User: The target is a bacterial sortilin N-terminal domain-containing protein.

Target sequence: MGGLPTRRTVNGFAVNPENPKVMFAAMRDGLFRSADAGESWKPVAKEIKNMAAVAVNPKQTDEVYAASEDGTLYVSTDGGTTWTERR

Starting nanobody, numbered sequentially: QVQLVETGGGLVQTGGSLRLSCKASGRIDENYRMGWFRQAPGKERDFVAKISGTGSITTYADSVKGRFTISRDNASNMVYLLMNNLKPEDTAVYYCAARDLTLLPSNPRNPYAYWGQGTQVTVSS

Computed backbone of the complex, before any changes:
């Protein structure tokens, strides 16, 4: 898995049901996105760490949710470019 | 680089039907979500319908559900919007738009990177 921290647990994983090449991984190091079915990964959600979970809304796949270990919820509505904290 | 051209607009009476077409230059494959949007005079651009790259997932605005049908033919690089039971409030310029889902959008307020010039639909009372 290119671009993920190799000695860290993947805490959460989601696939975009509209395009399964697009995937997200939640890790203590942050949130990561693949556009090639997991062959390479890039960080997203700048400055958000300790991620415990990630999910894609199957009815609105630009809507991606991520949760930190402390329970803070973050939402993207643009497919992962920008993220805002939600309660 | 994708160019999009809409056709099929026109003047139609309330209750009538129109079929809009959007031809893409180059290949629009399974990575591209395609959509239709519309803008009435003096209003913001509104979402109408979108279709996944394979055509298997479609989504509609509540105001058009049951009346409009989006479809696509990837072999011919075409996207369609069949509009039935048209109402005066459907009057707008209709735009076709394309988004490559493998790319993160550079403009978070507008994730579709490619837009057509629009085609006018006018629904008379």
């Amino acid at each position: 898995m290119g671009g993920l921290p190799t000695r860290r647990t993947v805490n959460g994983f989601a696939v975009n049901p509209e395009n399964p090449k697009v995937m997200f991984a939640a890790m203590r190091d942050g949130l990561f996105r693949s556009a090639d079915a997991g062959e390479s990964w890039k960080p997203v959600a700048k400055e958000i760490k300790n991620m415990a979970a990630v999910a894609v809304n199957p009815k609105q796949t630009d809507e991606v949710y991520a949760a930190s270990e402390d329970g803070t919820l973050y939402v993207s509505t643009d497919g992962g470019t920008t993220w805002t904290e939600r309660r | 680089q994708v160019q999009l051209v809409e056709t099929g607009g026109g003047l139609v009476q309330t209750g009538g039907s129109l079929r809009l077409s959007c031809k893409a230059s180059g290949r629009i494959d399974e990575n591209y979500r395609m959509g239709w949007f519309r803008q009435a005079p003096g209003k913001e651009r509104d979402f109408v319908a979108k279709i996944s790259g394979t055509g298997s997932i479609t989504t509609y605005a509540d105001s058009v559900k049951g009346r409009f049908t989006i479809s696509r033919d990837n072999a011919s690089n075409m996207v369609y919007l069949l509009m039935n039971n048209l109402k005066p409030e459907d009057t707008a310029v209709y735009y076709c738009a394309a988004r490559d889902l493998t790319l993160l959008p550079s403009n978070p307020r507008n994730p579709y990177a490619y837009w057509g010039q629009g085609t006018q639909v006018t629904v008379s009372s």

Advisor: All structures and binding changes here are computational predictions, not laboratory measurements.

User: In the binder's CDR3, Leu101 packs against target Glu18 and Asn19, and both it and Thr102 make backbone hydrogen bonds with target Arg33. Would L101Q with T102I make a poorer binder?

Advisor: Yes, a far poorer one, by prediction. No reliable pose emerges. A polar group at 101 or a bulkier one at 102 may unsettle the backbone facing target Arg33.

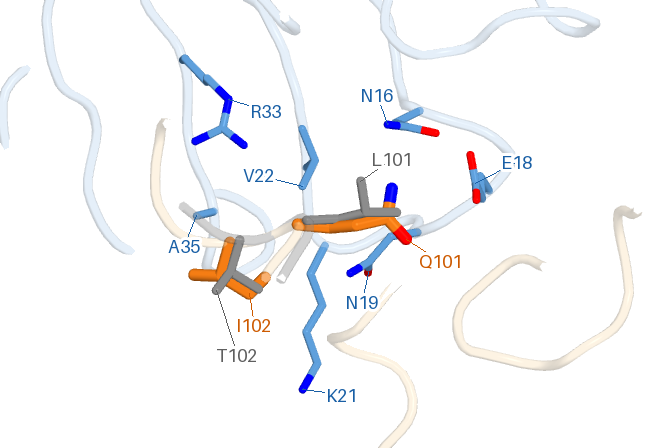
L101Q and T102I near target Glu18, Asn19 and Arg33, with old side chains gray, new ones orange and target residues blue. The close-ups each come from a single predicted structure, whose polar contacts are dashed; a bond that most other predictions lack is treated as absent in the text.

User: Binder Ile57, in CDR2, grazes target Glu18, while Pro105, in CDR3, rests on Asp78 and has a backbone hydrogen bond to Thr81. Is I57Y with P105R enhancing, neutral or detrimental?

Advisor: Strongly detrimental to predicted affinity, with no dependable placement. Proline's ring may hold CDR3 in shape, though either substitution could be responsible.

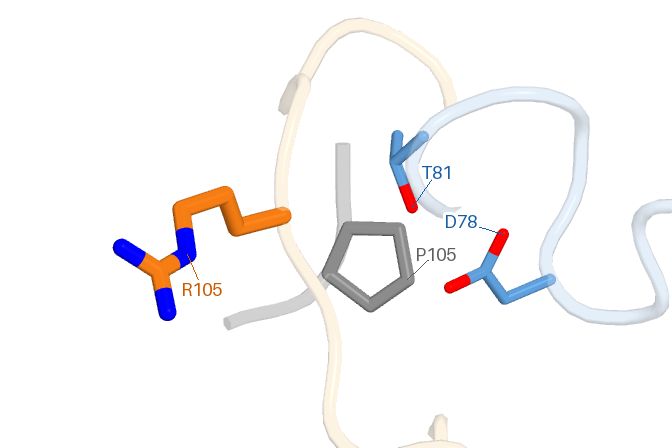
P105R beside target Asp78 and Thr81.

User: Binder Asn31, in CDR1, hydrogen-bonds to target Asn19, and Leu103, in CDR3, brushes target Arg33. Does N31D with L103I strengthen, weaken or preserve binding?

Advisor: Strengthens it, by this estimate, and this mutant becomes the working design. Asp31 keeps the hydrogen bond and also packs against target Lys21, forming a salt bridge. Ile103 remains peripheral, and Pro105 loses its packing on Asp78. The charge pairing plausibly helps, but its effect isn't isolated.

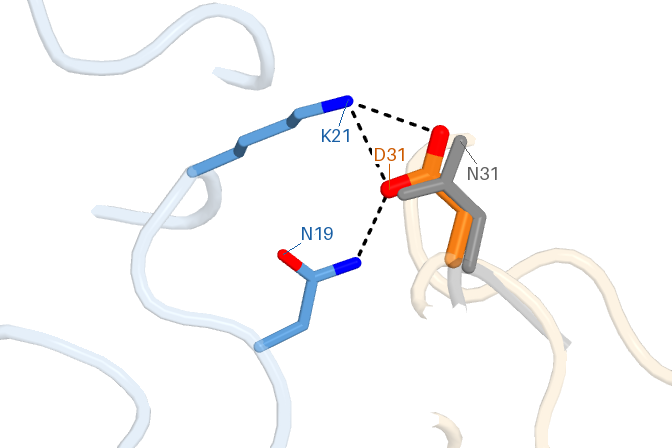
N31D beside target Asn19 and Lys21.

User: Binder Leu101 lies against target Glu18 and Asn19, and Leu104 against target Arg33 and Gly80. What would you expect from L101Y with L104W?

Advisor: Probably much weaker binding. The model cannot settle on a pose, perhaps because aromatic rings are too large for the spaces these leucines fill.

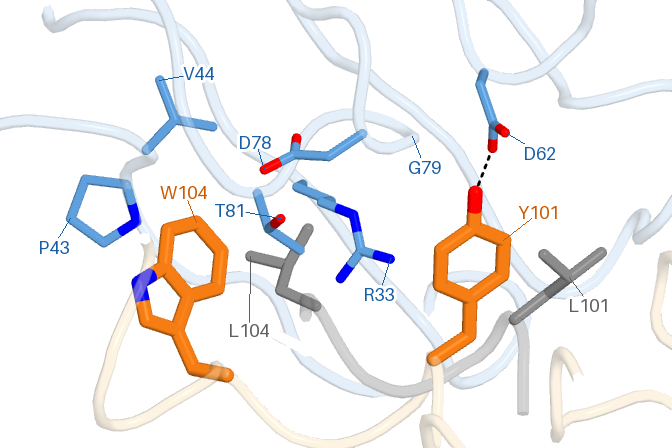
L101Y and L104W with target Arg33, Val44, Asp62 and Asp78.

User: Binder Glu30, in CDR1, skims target Asn19, Ser52, in CDR2, packs against Glu18, and Pro105 bonds to Thr81 through the backbone. Would E30P, S52E and P105L be a step backward?

Advisor: Yes, predicted binding worsens sharply, and the pose is uncertain. Glu52 would put a negative charge beside target Glu18, and moving prolines could reshape both CDR1 and CDR3.

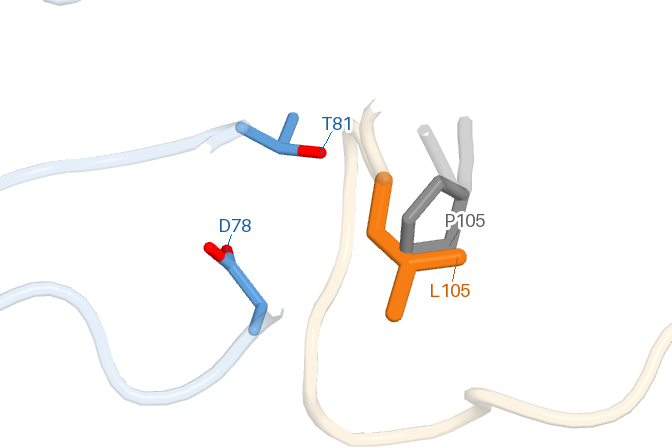
P105L overlaid on the working design's pose, near target Asp78 and Thr81.

User: Binder Asp31 engages target Asn19 and Lys21, and Leu101 sits against Glu18 and Asn19. Does the D31W, L101G mutant lose affinity?

Advisor: Yes, a large loss is predicted, without a credible pose. Tryptophan cannot form the salt bridge, and glycine has no side chain to pack, so both may contribute.

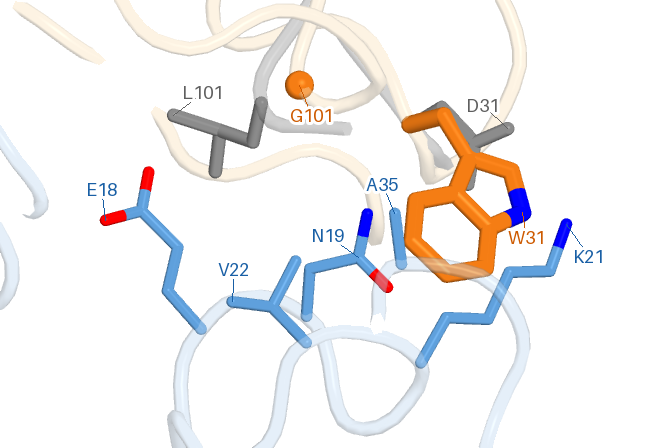
D31W and L101G overlaid on the working design's pose, near target Glu18, Asn19 and Lys21.

User: Binder Asp31 pairs with target Lys21, Arg99 in CDR3 forms a salt bridge with Asp62, and Pro105 bonds to Thr81. Suppose D31T, R99Y and P105L were present: would binding be poorer?

Advisor: Yes, far poorer in the prediction, which yields no trustworthy complex. The mutant removes charges that complement the target, along with a proline, and their effects can't be separated here.

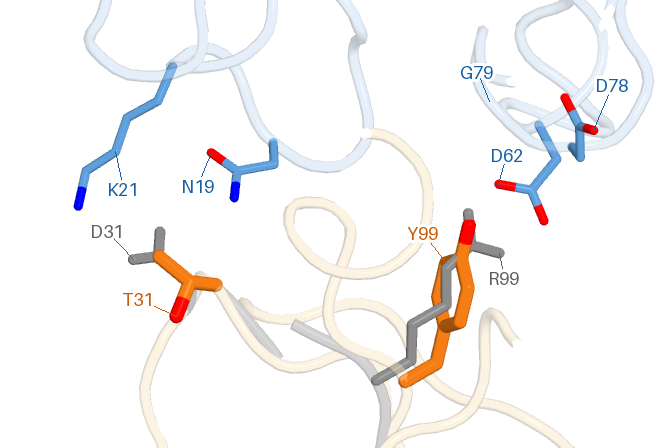
R99Y and D31T overlaid on the working design's pose, near target Asn19, Lys21 and Asp62.

User: In CDR1, binder Asp31 meets target Asn19 and Lys21, while binder Arg33 forms salt bridges with Glu18 and Asp62 and a hydrogen bond with Thr61. Lys50, in CDR2, hydrogen-bonds to target Gln60. How would you classify D31E, R33Y and K50Q together?

Advisor: As highly detrimental in the model, with no firm pose. I suspect R33Y most, since tyrosine cannot balance the target's acidic groups as arginine does.

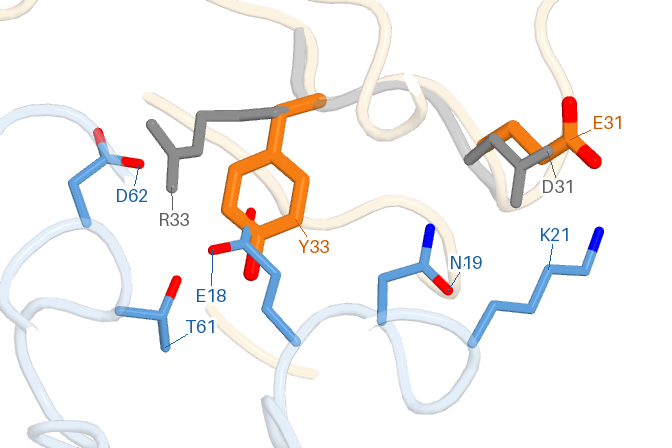
R33Y and D31E overlaid on the working design's pose, near target Glu18, Lys21, Thr61 and Asp62.

User: Binder Asp31 bonds to target Asn19 and Lys21, and Ile57 now packs against Glu18. What is your estimate for D31T with I57F?

Advisor: Binding is about preserved, by this estimate, and the working design stays. Thr31 only grazes Asn19 and Lys21, while Phe57 lies against target Pro17 as well as Glu18. Either the salt bridge matters little or the added packing compensates. This also points toward R99Y or P105L in the earlier loss involving D31T.

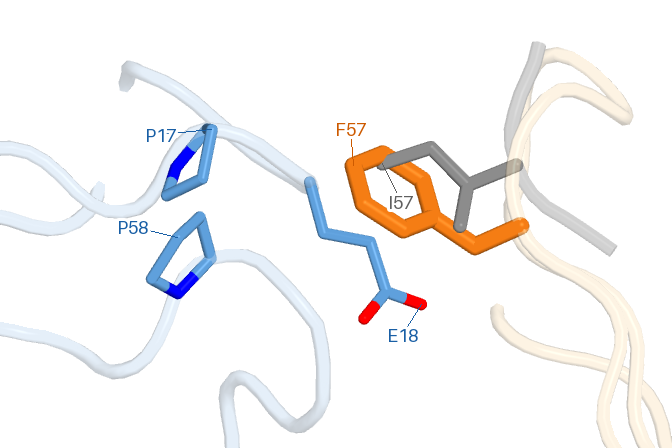
I57F beside target Pro17, Glu18 and Pro58.

User: Binder Ile57 rests on target Glu18, and Leu104 on target Arg33 and Gly80. What should I57L with L104F do to binding?

Advisor: Probably weaken it, and the pose is unreliable. Both residues stay hydrophobic, so shape may be the issue. Since position 57 accepted phenylalanine, the ring at 104 is the likelier cause.

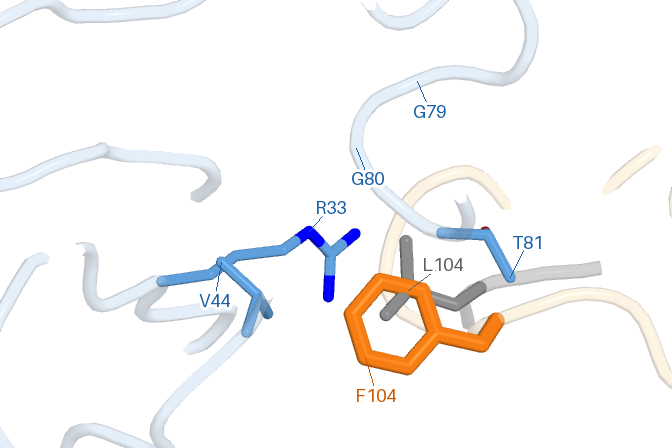
L104F among target Arg33, Val44, Gly80 and Thr81.

User: Binder Arg99 pairs with target Asp62, Leu104 contacts target Arg33 and Gly80, and Pro108, also in CDR3, packs against Asp78. Would R99K, L104R and P108T set the binder back?

Advisor: Yes, predicted binding worsens greatly, with no clear placement. Arg104 could repel target Arg33, lysine has less reach than arginine, and threonine lacks proline's rigidity.

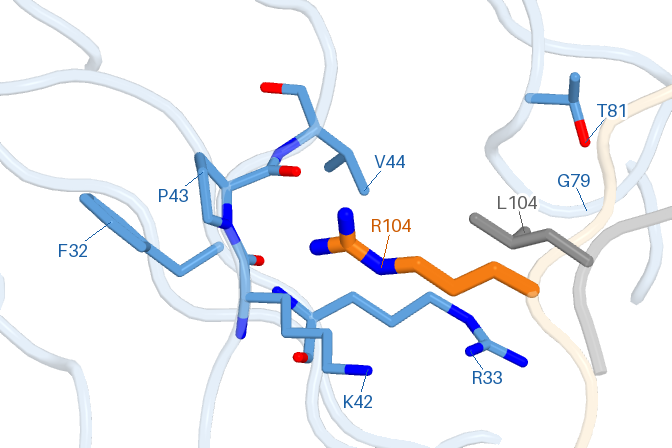
L104R overlaid on the working design's pose, near target Arg33, Lys42 and Val44.

User: Binder Asp31 engages target Asn19 and Lys21, Ile57 packs against Glu18, and Ile103 brushes target Arg33. Does the D31N, I57R, I103K mutant lose affinity?

Advisor: No, it gains predicted affinity and becomes the working design. The restored Asn31 hydrogen-bonds to Asn19 and Lys21. Arg57 still packs against Glu18 and adds a hydrogen bond to the backbone of target Pro58. Lys103 makes little contact, and binder Lys50 loses its bond to Gln60. Arginine's length and charge plausibly suit this acidic area, though the credit may be shared.

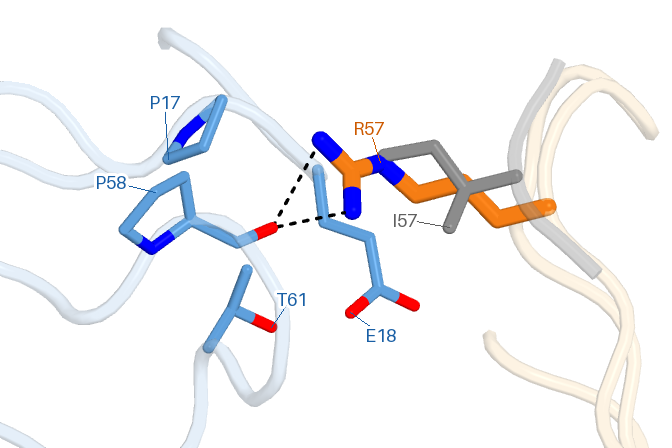
I57R beside target Glu18, Pro58 and Thr61.

User: Binder Ser52 sits against target Glu18, and Arg99 pairs with Asp62. Would S52Y with R99H make a poorer binder?

Advisor: Yes, a much poorer one is predicted, with no stable answer for the pose. Tyrosine may crowd Glu18, and histidine, shorter and mostly uncharged, is an unlikely replacement in a salt bridge.

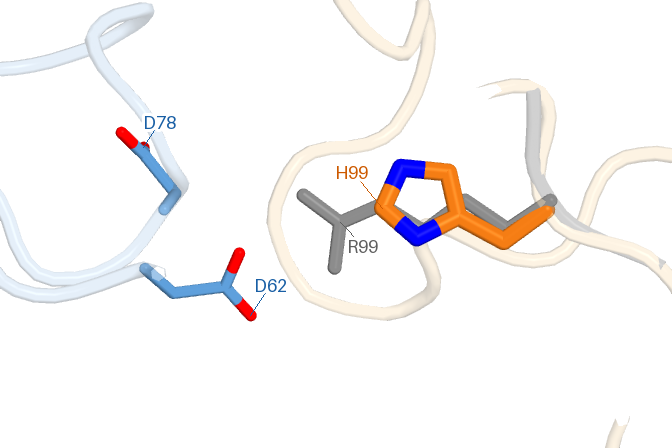
R99H overlaid on the working design's pose, near target Asp62 and Asp78.

User: Binder Thr102 and Pro105 make backbone hydrogen bonds with target Arg33 and Thr81, respectively. Is T102S with P105A enhancing, neutral or detrimental?

Advisor: Detrimental, as modelled. Ser102 and Ala105 keep those bonds, although binder Asn31 loses its bond to Lys21. The local contacts don't explain the decline; the smaller residues may leave CDR3 more flexible.

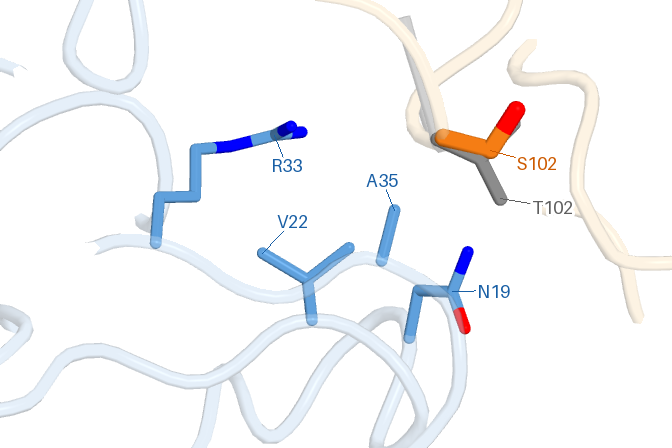
T102S near target Asn19, Val22, Arg33 and Ala35.

User: Binder Thr102 and Leu104 both contact target Arg33, Leu104 also touches Gly80, and Pro105 bonds to Thr81. What is your estimate for T102I, L104V and P105M?

Advisor: Binding weakens severely, by this estimate, and no convincing pose remains. Valine may be too short to replace leucine, while the other substitutions could distort the loop.

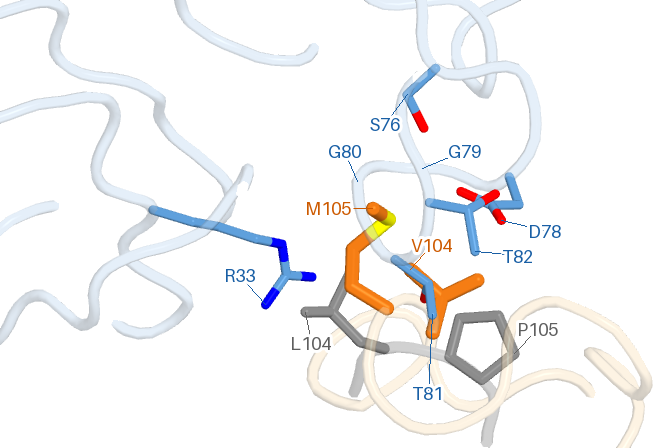
P105M and L104V overlaid on the working design's pose, near target Arg33, Asp78, Gly80 and Thr81.

User: Binder Ser52 packs against target Glu18, and Leu104 against target Arg33 and Gly80. What would you expect from S52A with L104D?

Advisor: Probably far weaker binding, with the pose in doubt. Aspartate might pair with target Arg33 in principle, but it gives up leucine's nonpolar bulk. Losing the serine hydroxyl may also matter.

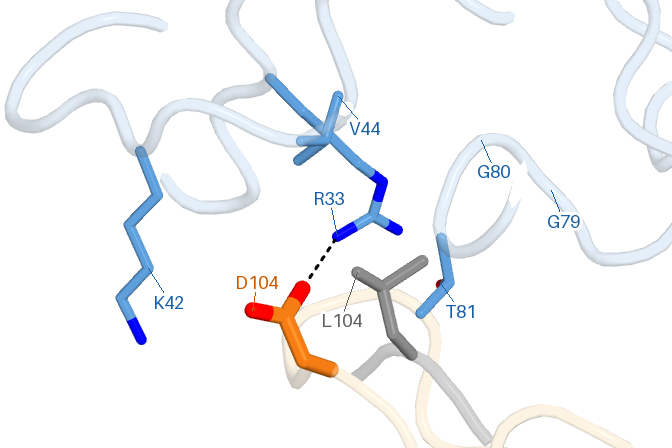
L104D near target Arg33, Lys42, Val44 and Gly80.

User: Binder Glu30 skims target Asn19 and Lys21, and Pro111, in CDR3, has no consistent target contact. Would E30D with P111L be a step backward?

Advisor: No, a predicted step forward, and this mutant becomes the working design. Asp30 stays at the fringe, while Leu111 packs against target Asp78. That added contact is the more evident explanation, although neither substitution appears alone.

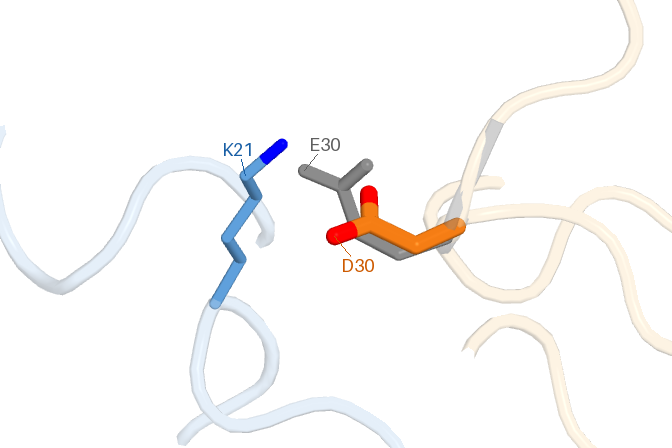
E30D beside target Lys21.

User: Which design is best overall, and what does this target want from a binder?

Advisor: The best carries E30D, I57R, L103K and P111L relative to the start. Its predicted binding is far better, and its interface is confidently modelled.

Final sequence: QVQLVETGGGLVQTGGSLRLSCKASGRIDDNYRMGWFRQAPGKERDFVAKISGTGSRTTYADSVKGRFTISRDNASNMVYLLMNNLKPEDTAVYYCAARDLTKLPSNPRNLYAYWGQGTQVTVSS

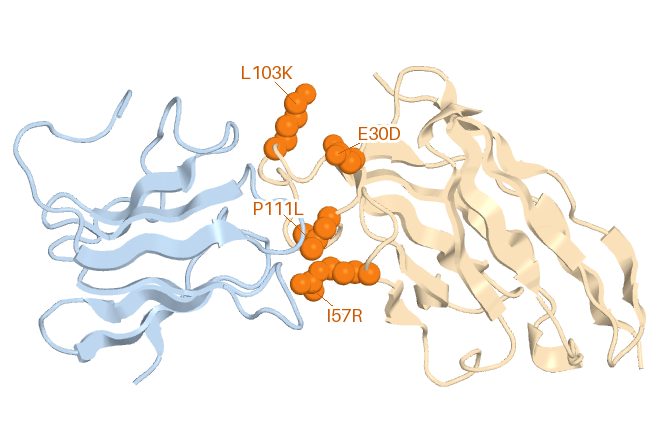
The final complex, with the target pale blue, the binder pale orange and side chains that differ from the start as orange spheres.

The predictions favor arginines facing the target's acidic residues: binder Arg33 against Glu18 and Asp62, Arg99 against Asp62, and Arg57 along Glu18, reaching the Pro58 backbone. Nearby, they favor a small serine at binder position 52, and asparagine or aspartate at 31 to meet target Asn19 and Lys21.

In CDR3, they favor leucine at 101 against target Glu18 and Asn19, and at 104 against target Arg33 and Gly80. Binder Leu101, Thr102 and Pro105 supply backbone hydrogen bonds to target Arg33 and Thr81, while Pro105, Pro108 and Leu111 pack around Asp78.

The predicted gains come from mutants that alter the edges, at binder positions 30, 31, 57, 103 and 111. The predictions disfavor replacing binder Arg33, Ser52, Arg99, Thr102, Pro105 or Pro108, or swapping Leu101 or Leu104 for aromatic, polar or smaller residues. Every mutant combines substitutions, so these preferences are inferred for each position.